# Shaping a minibinder for the archaeal aspartokinase beta subunit

A helix-borne tyrosine, offering both an aromatic ring and a hydroxyl, marks this site on the target, the beta subunit of an archaeal aspartokinase.

Target sequence: MERISKRVSEYLSSNPCAMESLQSGIVNYSSLARYLMKQLKTQNFNAVLAAIKRYPERNPSLESAYRSALVESRIEAFYSMTNLTVRNSVDNFVKVSRIYADIYGSGGKIRVVQGSQGIVMVIDKKNTPEVRKKFSSDEILSFRDNLAELVVISPLIIEKLRGYVAYISTILAINGINVYQVASFYNDVTYIMDEEYMDSAVRVMTKLTSG

Starting minibinder, 71 residues: GIKLFLNFSFEYADGKKIKFTVKSSGFDTEKEARKEIAKRAHKRLDKVFDKLKDLSDLTSPTIEPGRIEKN

The predicted pose of the binder on its target:
Amino acid sequence: MERISKRVSEYLSSNPCAMESLQSGIVNYSSLARYLMKQLKTQNFNAVLAAIKRYPERNPSLESAYRSALVESRIEAFYSMTNLTVRNSVDNFVKVSRIYADIYGSGGKIRVVQGSQGIVMVIDKKNTPEVRKKFSSDEILSFRDNLAELVVISPLIIEKLRGYVAYISTILAINGINVYQVASFYNDVTYIMDEEYMDSAVRVMTKLTSG
Amino acid sequence: GIKLFLNFSFEYADGKKIKFTVKSSGFDTEKEARKEIAKRAHKRLDKVFDKLKDLSDLTSPTIEPGRIEKN
């Protein structure tokens, strides 16, 4: 009995689709209980059902809070971006730091992202040739063109709002928008994607940020 | 005026950190402020990297997005 309750709670806590179906009311408790009986290989319908009924009260939906924050948010879209990844070395990080200052100082767009295998630069296309020339082919791990950067600038309250980044990311995903990179810094959430997805991403986000 | 901030953070494999902020202020245009902060950043990076002559493995180097304050 206690073990079944724990197993149900653990399943719902690690299976967002099942959990969200329960909270939205799309799937009734009995239907979810029968599904979980199969997944957990148990015949104890009543124990599973009781555990399901307790779960929503422990994890209330924050969707209305996400929507309220999004209505107060704005977006910035940057097209014609590239991703240049170089070997992770002290010499290369010194170069990247200077490159960052130069591009930022000239009004260009650059973001430096730490990776385990290399130093990732997301750079506007206009500045990319000059940056690329500073590295030999042996130092370049990868180069990807035709990217775009979407920045969601939100109210400071989102710092205390768990799941906010996940909520936005999920909406992009269900709209068929593949995200190449995501970064969150203070109240900014930044998404890097293939440029072909940006118009759709902007359309989705504009609806969410419209008041 | 316009104020700009760039924050750099360098962390070594032994857990030691070097952090610094580069600022520019007193400019009427963002373009002028950006040119000044780039110059100051290069000067500061030269000093920091000169001190780091025995550069060990970096584990968590960070360059934060530039920040702007307008009055």

That tyrosine, Tyr100, shares a helical surface with target Phe93, Ser97, Arg98 and Tyr104, beside a strand carrying Val112 and Gln114. Every swap below is in the binder, and each mutant is built on and compared with the best design so far. All structures and binding effects are computed and await experimental confirmation.

## Mutant 1

Problem: What does Ile63→His do in strand 3?

Solution: Predicted binding holds steady. Histidine keeps isoleucine's packing against target Ser97, Tyr100 and Val112, loses Phe93, and hydrogen-bonds to Ser97 and the Val112 backbone. Polar gains may offset lost contacts. The swap is not kept.

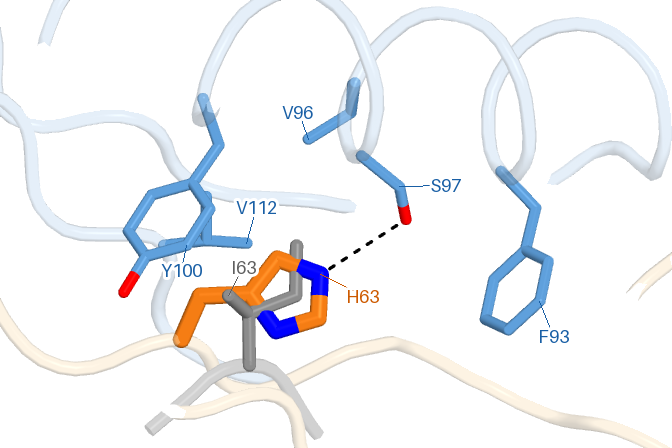
Ile63→His, with the old side chain gray, the new one orange, and target Phe93, Ser97, Tyr100 and Val112 blue. Each close-up shows one of several predicted models, with close polar atoms joined by dashes; the text counts only contacts that most of the models share.

## Mutant 2

Problem: How does Leu6→Tyr + Ser60→Tyr, in strands 1 and 3, fare?

Solution: The modelled interface deteriorates sharply. Leu6 originally rests against target Tyr100 and Tyr104, while binder Ser60 grazes target Gln114. The mutant cannot be placed reliably, so crowding by the larger rings is only a guess.

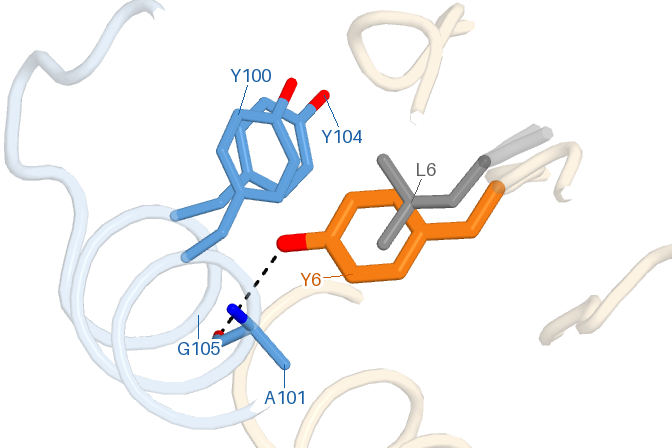
Leu6→Tyr beside target Tyr100 and Tyr104.

## Mutant 3

Problem: What follows from Phe10→Tyr in strand 1?

Solution: Little change in binding is predicted. The ring stays against target Phe93 and adds a hydrogen bond to Ser97, perhaps offset by packing lost at binder Leu58 and Ile63. The starting design stays.

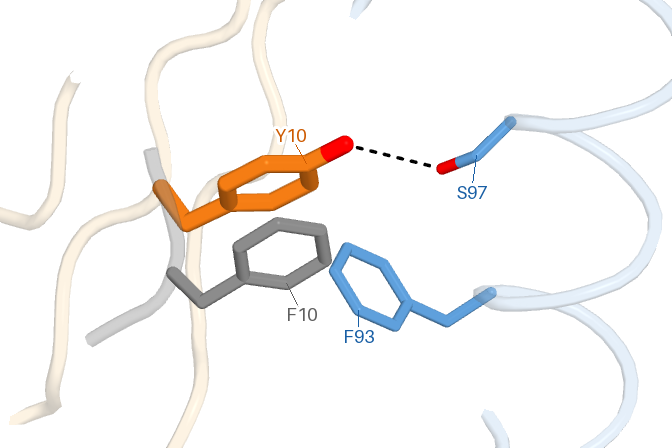
Phe10→Tyr with target Phe93 and Ser97.

## Mutant 4

Problem: What happens with Leu45→Phe + Thr62→Ile, in helix 1 and strand 3?

Solution: The pair is predicted to boost binding and is carried forward. Like leucine, Phe45 lies against target Ser97 and Arg98, while Ile62 keeps a glancing contact with target Phe93 and adds one with Phe185. Binder His42 gains a hydrogen bond to target Arg98. Extra nonpolar surface may help, but neither swap is tested alone.

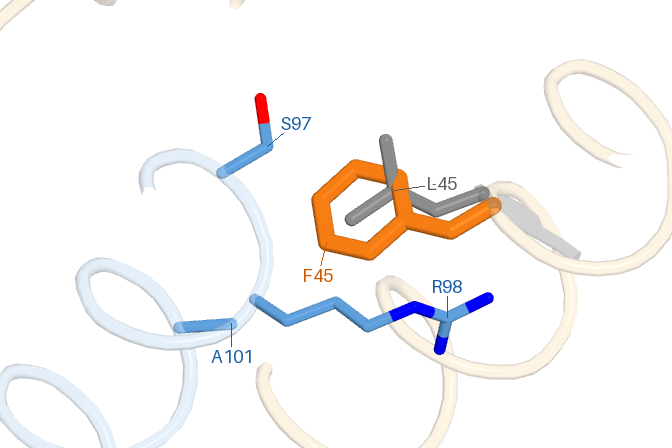
Leu45→Phe with target Ser97, Arg98 and Ala101.

## Mutant 5

Problem: What does Leu6→Pro do in strand 1?

Solution: It is predicted to diminish binding greatly, and no dependable bound structure emerges. Proline lacks a backbone NH and suits strands poorly, so it may distort the sheet as well as remove leucine's packing against target Tyr100 and Tyr104.

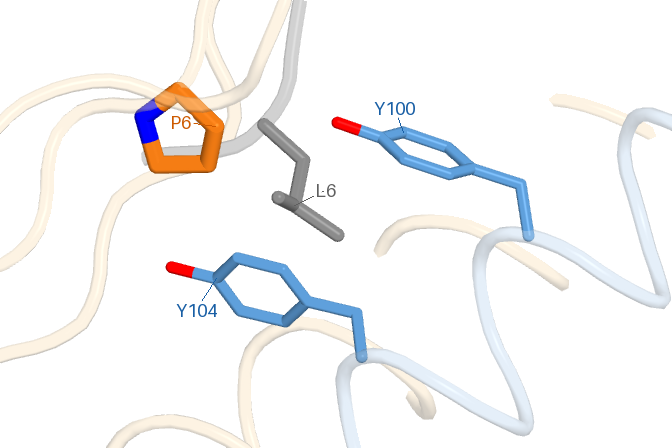
Leu6→Pro beside target Tyr100 and Tyr104.

## Mutant 6

Problem: How does Phe49→Asn in helix 1 fare?

Solution: The modelled interface is about as good as before. The ring covers target Phe93, Val94 and Ser97, whereas asparagine only brushes Val94. New packing, including binder Leu52 against target Val94, may compensate. Phe49 stays.

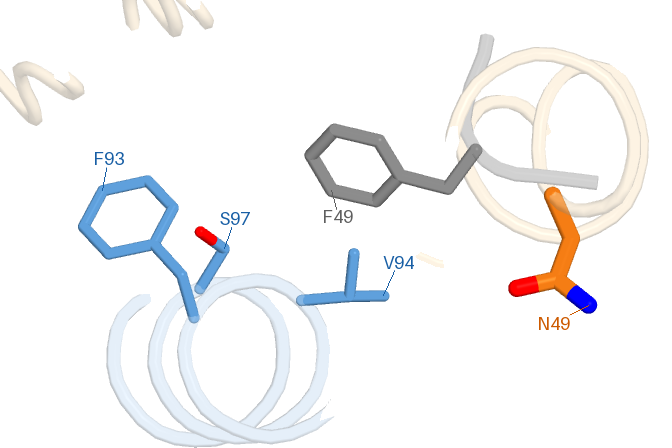
Phe49→Asn with target Phe93, Val94 and Ser97.

## Mutant 7

Problem: What follows from Pro61→Met in strand 3?

Solution: The modelled interface improves, and the swap is kept. Methionine retains proline's contacts with target Phe93 and Gln114, reaches Val96 and Ile119, and adds a backbone hydrogen bond to Gln114. Its long, flexible side chain probably fills nonpolar space beyond proline's reach.

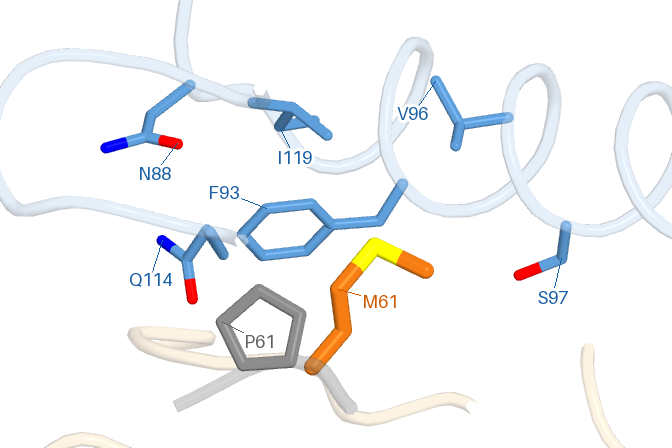
Pro61→Met among target Phe93, Val96, Gln114 and Ile119.

## Mutant 8

Problem: What happens with Phe8→Tyr + Ser60→Ala, in strands 1 and 3?

Solution: Together they are predicted to diminish binding. Position 8, previously without a stable contact, now meets target Ser97 and hydrogen-bonds to its backbone. Position 60 loses its backbone hydrogen bond to target Gln114. Either that loss or the cost of burying a hydroxyl could be responsible.

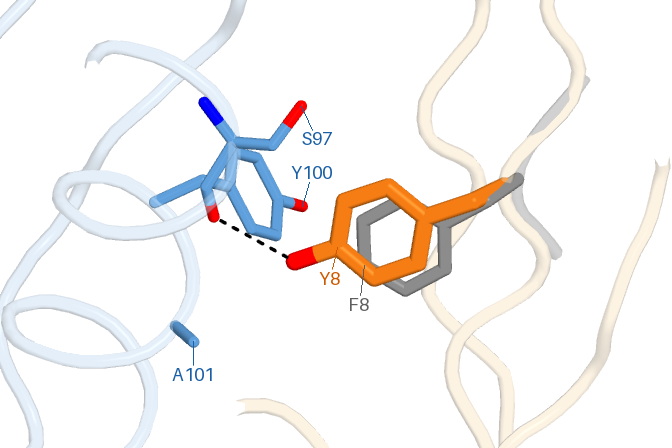
Phe8→Tyr with target Ser97, Tyr100 and Ala101.

## Mutant 9

Problem: How does Phe45→Leu + Ser60→Ala, in helix 1 and strand 3, fare?

Solution: Predicted binding is essentially unchanged, and neither swap is kept. Leucine holds on to target Ser97 but not Arg98, and Ala60 again lacks the bond to target Gln114. Neither the ring nor that bond appears essential.

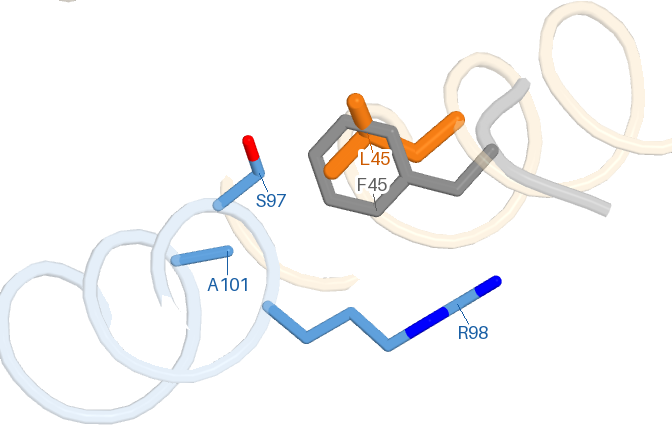
Phe45→Leu beside target Ser97 and Arg98.

## Mutant 10

Problem: What does Phe8→Tyr + Ala13→Ser, in strand 1 and a loop, do?

Solution: The modelled interface deteriorates. Position 13 has no lasting target contact either way. As in mutant 8, Tyr8 bonds to the target's Ser97 backbone and binder His42 leaves target Ala101. The repetition implicates tyrosine, whose new bond may not repay stripping water from its hydroxyl.

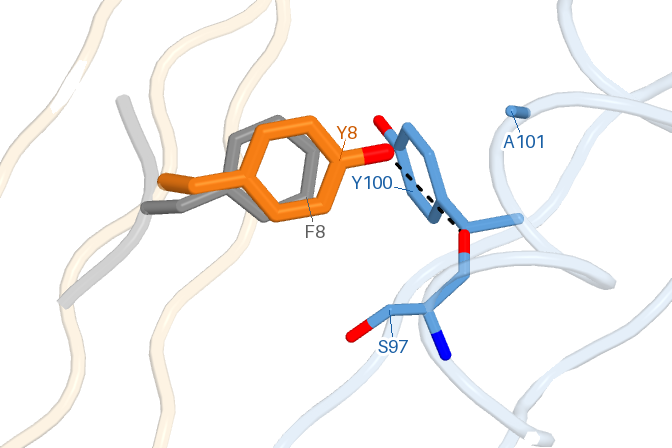
Phe8→Tyr near target Ser97, Tyr100 and Ala101.

## Mutant 11

Problem: What follows from Asn7→Phe + Thr59→Val, in strands 1 and 3?

Solution: A boost in binding is predicted, and both swaps are carried forward. Position 7 has no stable target contact before or after, and position 59 trades a backbone hydrogen bond to target Gln114 for light contact with Phe93 and Gln114. These contacts do not explain the gain, which may be indirect: target Tyr100 gains packing from binder Phe8 and backbone hydrogen bonds from binder Glu64 and Gly66.

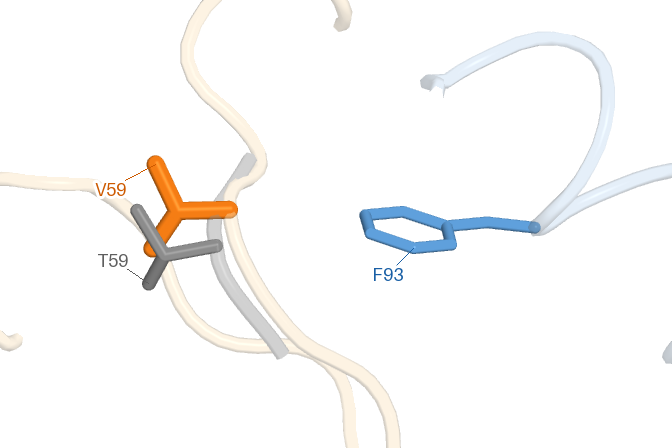
Thr59→Val beside target Phe93.

## Mutant 12

Problem: What happens with His42→Asp + Ile63→Met, in helix 1 and strand 3?

Solution: The modelled interface deteriorates severely. Histidine hydrogen-bonds to target Arg98 and Asp102; aspartate forms a salt bridge with Arg98 but puts negative charge beside Asp102. Met63 keeps isoleucine's packing and adds target Ser97, while binder Glu64 and Gly66 lose their bonds to target Tyr100. Repulsion is a plausible cause, though methionine may contribute.

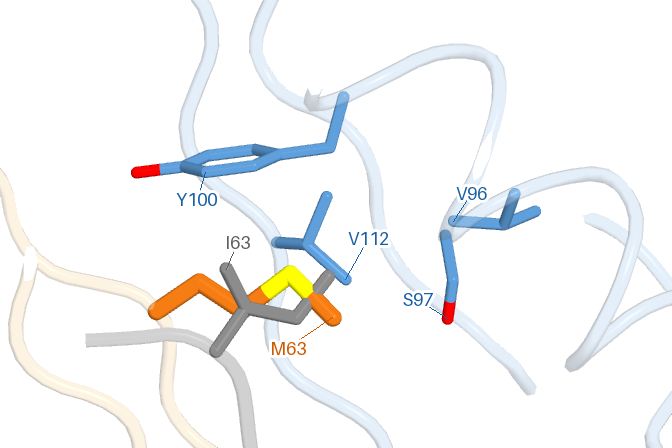
Ile63→Met with target Ser97, Tyr100 and Val112.

## Mutant 13

Problem: How does Phe45→Trp + Ile63→Ser, in helix 1 and strand 3, fare?

Solution: This pair is predicted to diminish binding drastically, leaving the binder's placement uncertain. Tryptophan may crowd target Ser97 and Arg98, and serine may be too small to replace isoleucine against target Tyr100 and Val112. The effects cannot be separated.

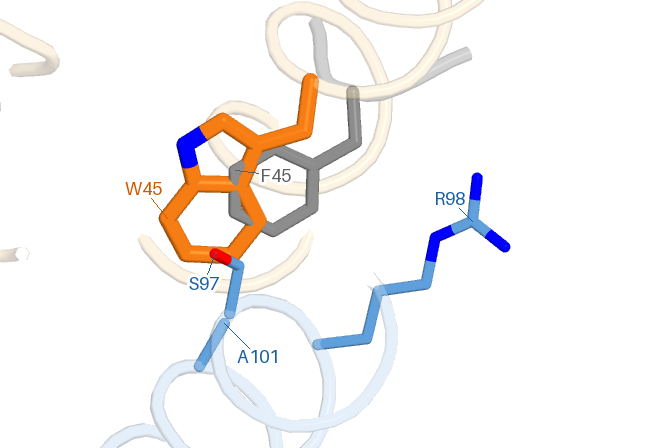
Phe45→Trp near target Ser97, Arg98 and Ala101.

## Mutant 14

Problem: What does Val59→Thr + Lys70→Val, in strands 3 and 4, do?

Solution: Predicted binding stays level, and neither swap is kept. Either residue at 59 skims target Phe93 and Gln114, and neither at 70 steadily touches the target. This hints that Phe7 matters more than Val59 in mutant 11.

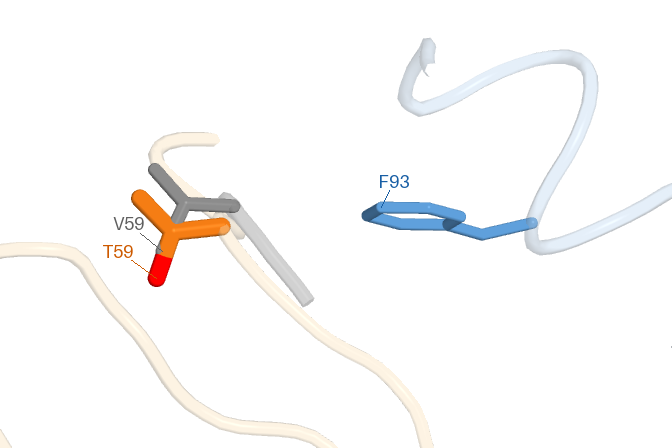
Val59→Thr beside target Phe93.

## Mutant 15

Problem: What follows from Met61→Phe in strand 3?

Solution: The swap is predicted to diminish binding. The ring keeps target Phe93 and Ile119 and adds Val96 and Val112, but stops packing against Gln114. Binder Phe8 and Glu64 lose contacts with target Tyr100, suggesting that the rigid ring shifts the surrounding interface.

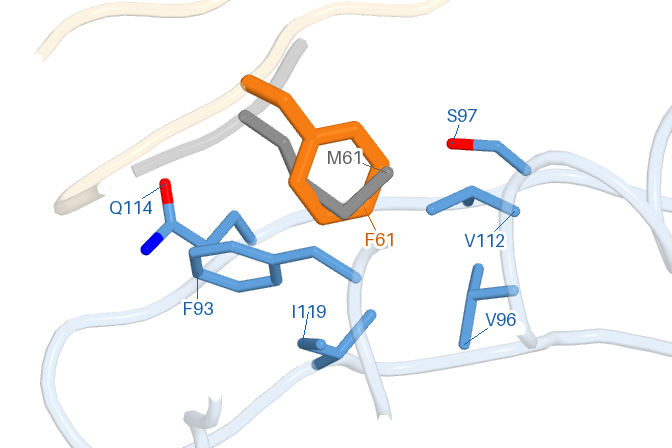
Met61→Phe among target Phe93, Val96, Val112 and Ile119.

## Mutant 16

Problem: What happens with Leu55→Lys + Arg67→Leu, in a loop and strand 4?

Solution: The modelled interface deteriorates. Position 55 still grazes target Val90, now with a charged side chain, and position 67 loses its faint contact with target Tyr104. These marginal contacts explain little, though binder contacts with target Tyr100 and Phe185 are also lost elsewhere.

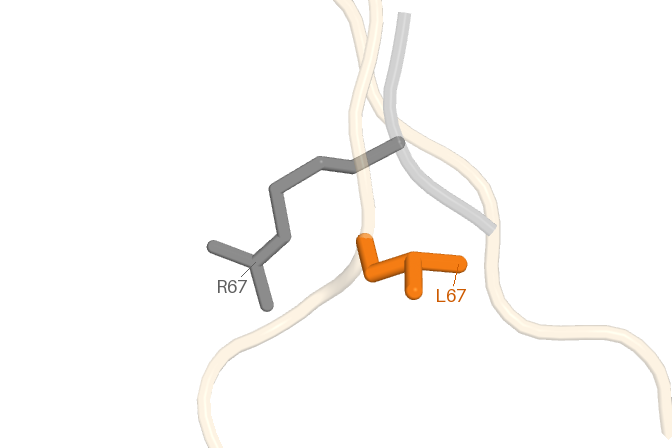
Arg67→Leu, with the old binder overlaid on the new pose and no target residue near enough to draw.

## Mutant 17

Problem: How does Phe45→Ser + Pro65→Ser, in helix 1 and a loop, fare?

Solution: Binding is predicted to diminish steeply. Ser45 gives up the packing against target Ser97 and Arg98. Ser65 leaves target Phe185 for Tyr100 and Tyr104, hydrogen-bonding to Tyr100. The new bond apparently cannot replace the lost packing, though neither swap is isolated.

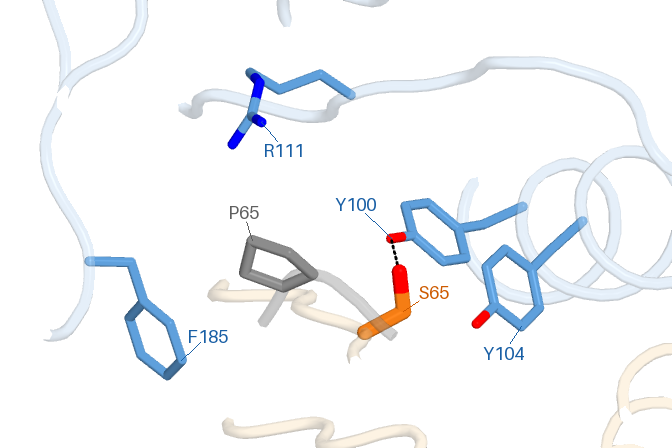
Pro65→Ser with target Tyr100, Tyr104 and Phe185.

## What this target wants

The best design overall is mutant 11, predicted to bind far better than the start. It carries Asn7→Phe + Leu45→Phe + Thr59→Val + Pro61→Met + Thr62→Ile.

Final sequence: GIKLFLFFSFEYADGKKIKFTVKSSGFDTEKEARKEIAKRAHKRFDKVFDKLKDLSDLVSMIIEPGRIEKN

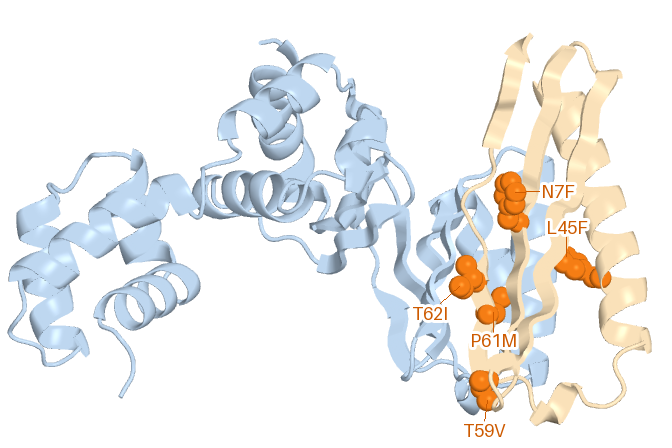
The final complex, with the target pale blue, the binder pale orange and side chains that differ from the start as orange spheres.

The predictions favor nonpolar side chains of suitable size along the binder's strands: Leu6 against target Tyr100 and Tyr104, Phe8 against target Tyr100, flexible Met61 against target Phe93 and Ile119, and Ile63 against target Tyr100 and Val112. On the binder's helix, they favor phenylalanine or leucine at 45. The best model also keeps binder His42 between target Arg98 and Asp102, a salt bridge from binder Asp46 to target Arg98, and loop backbone bonds to target Tyr100.

The binder tolerates Tyr10, Asn49 or His63 without predicted gain. The predictions disfavor proline at 6, phenylalanine at 61 and probably tyrosine at 8. Paired swaps also cast doubt on tyrosine at 6, negative charge at 42, and serine or tryptophan at 45.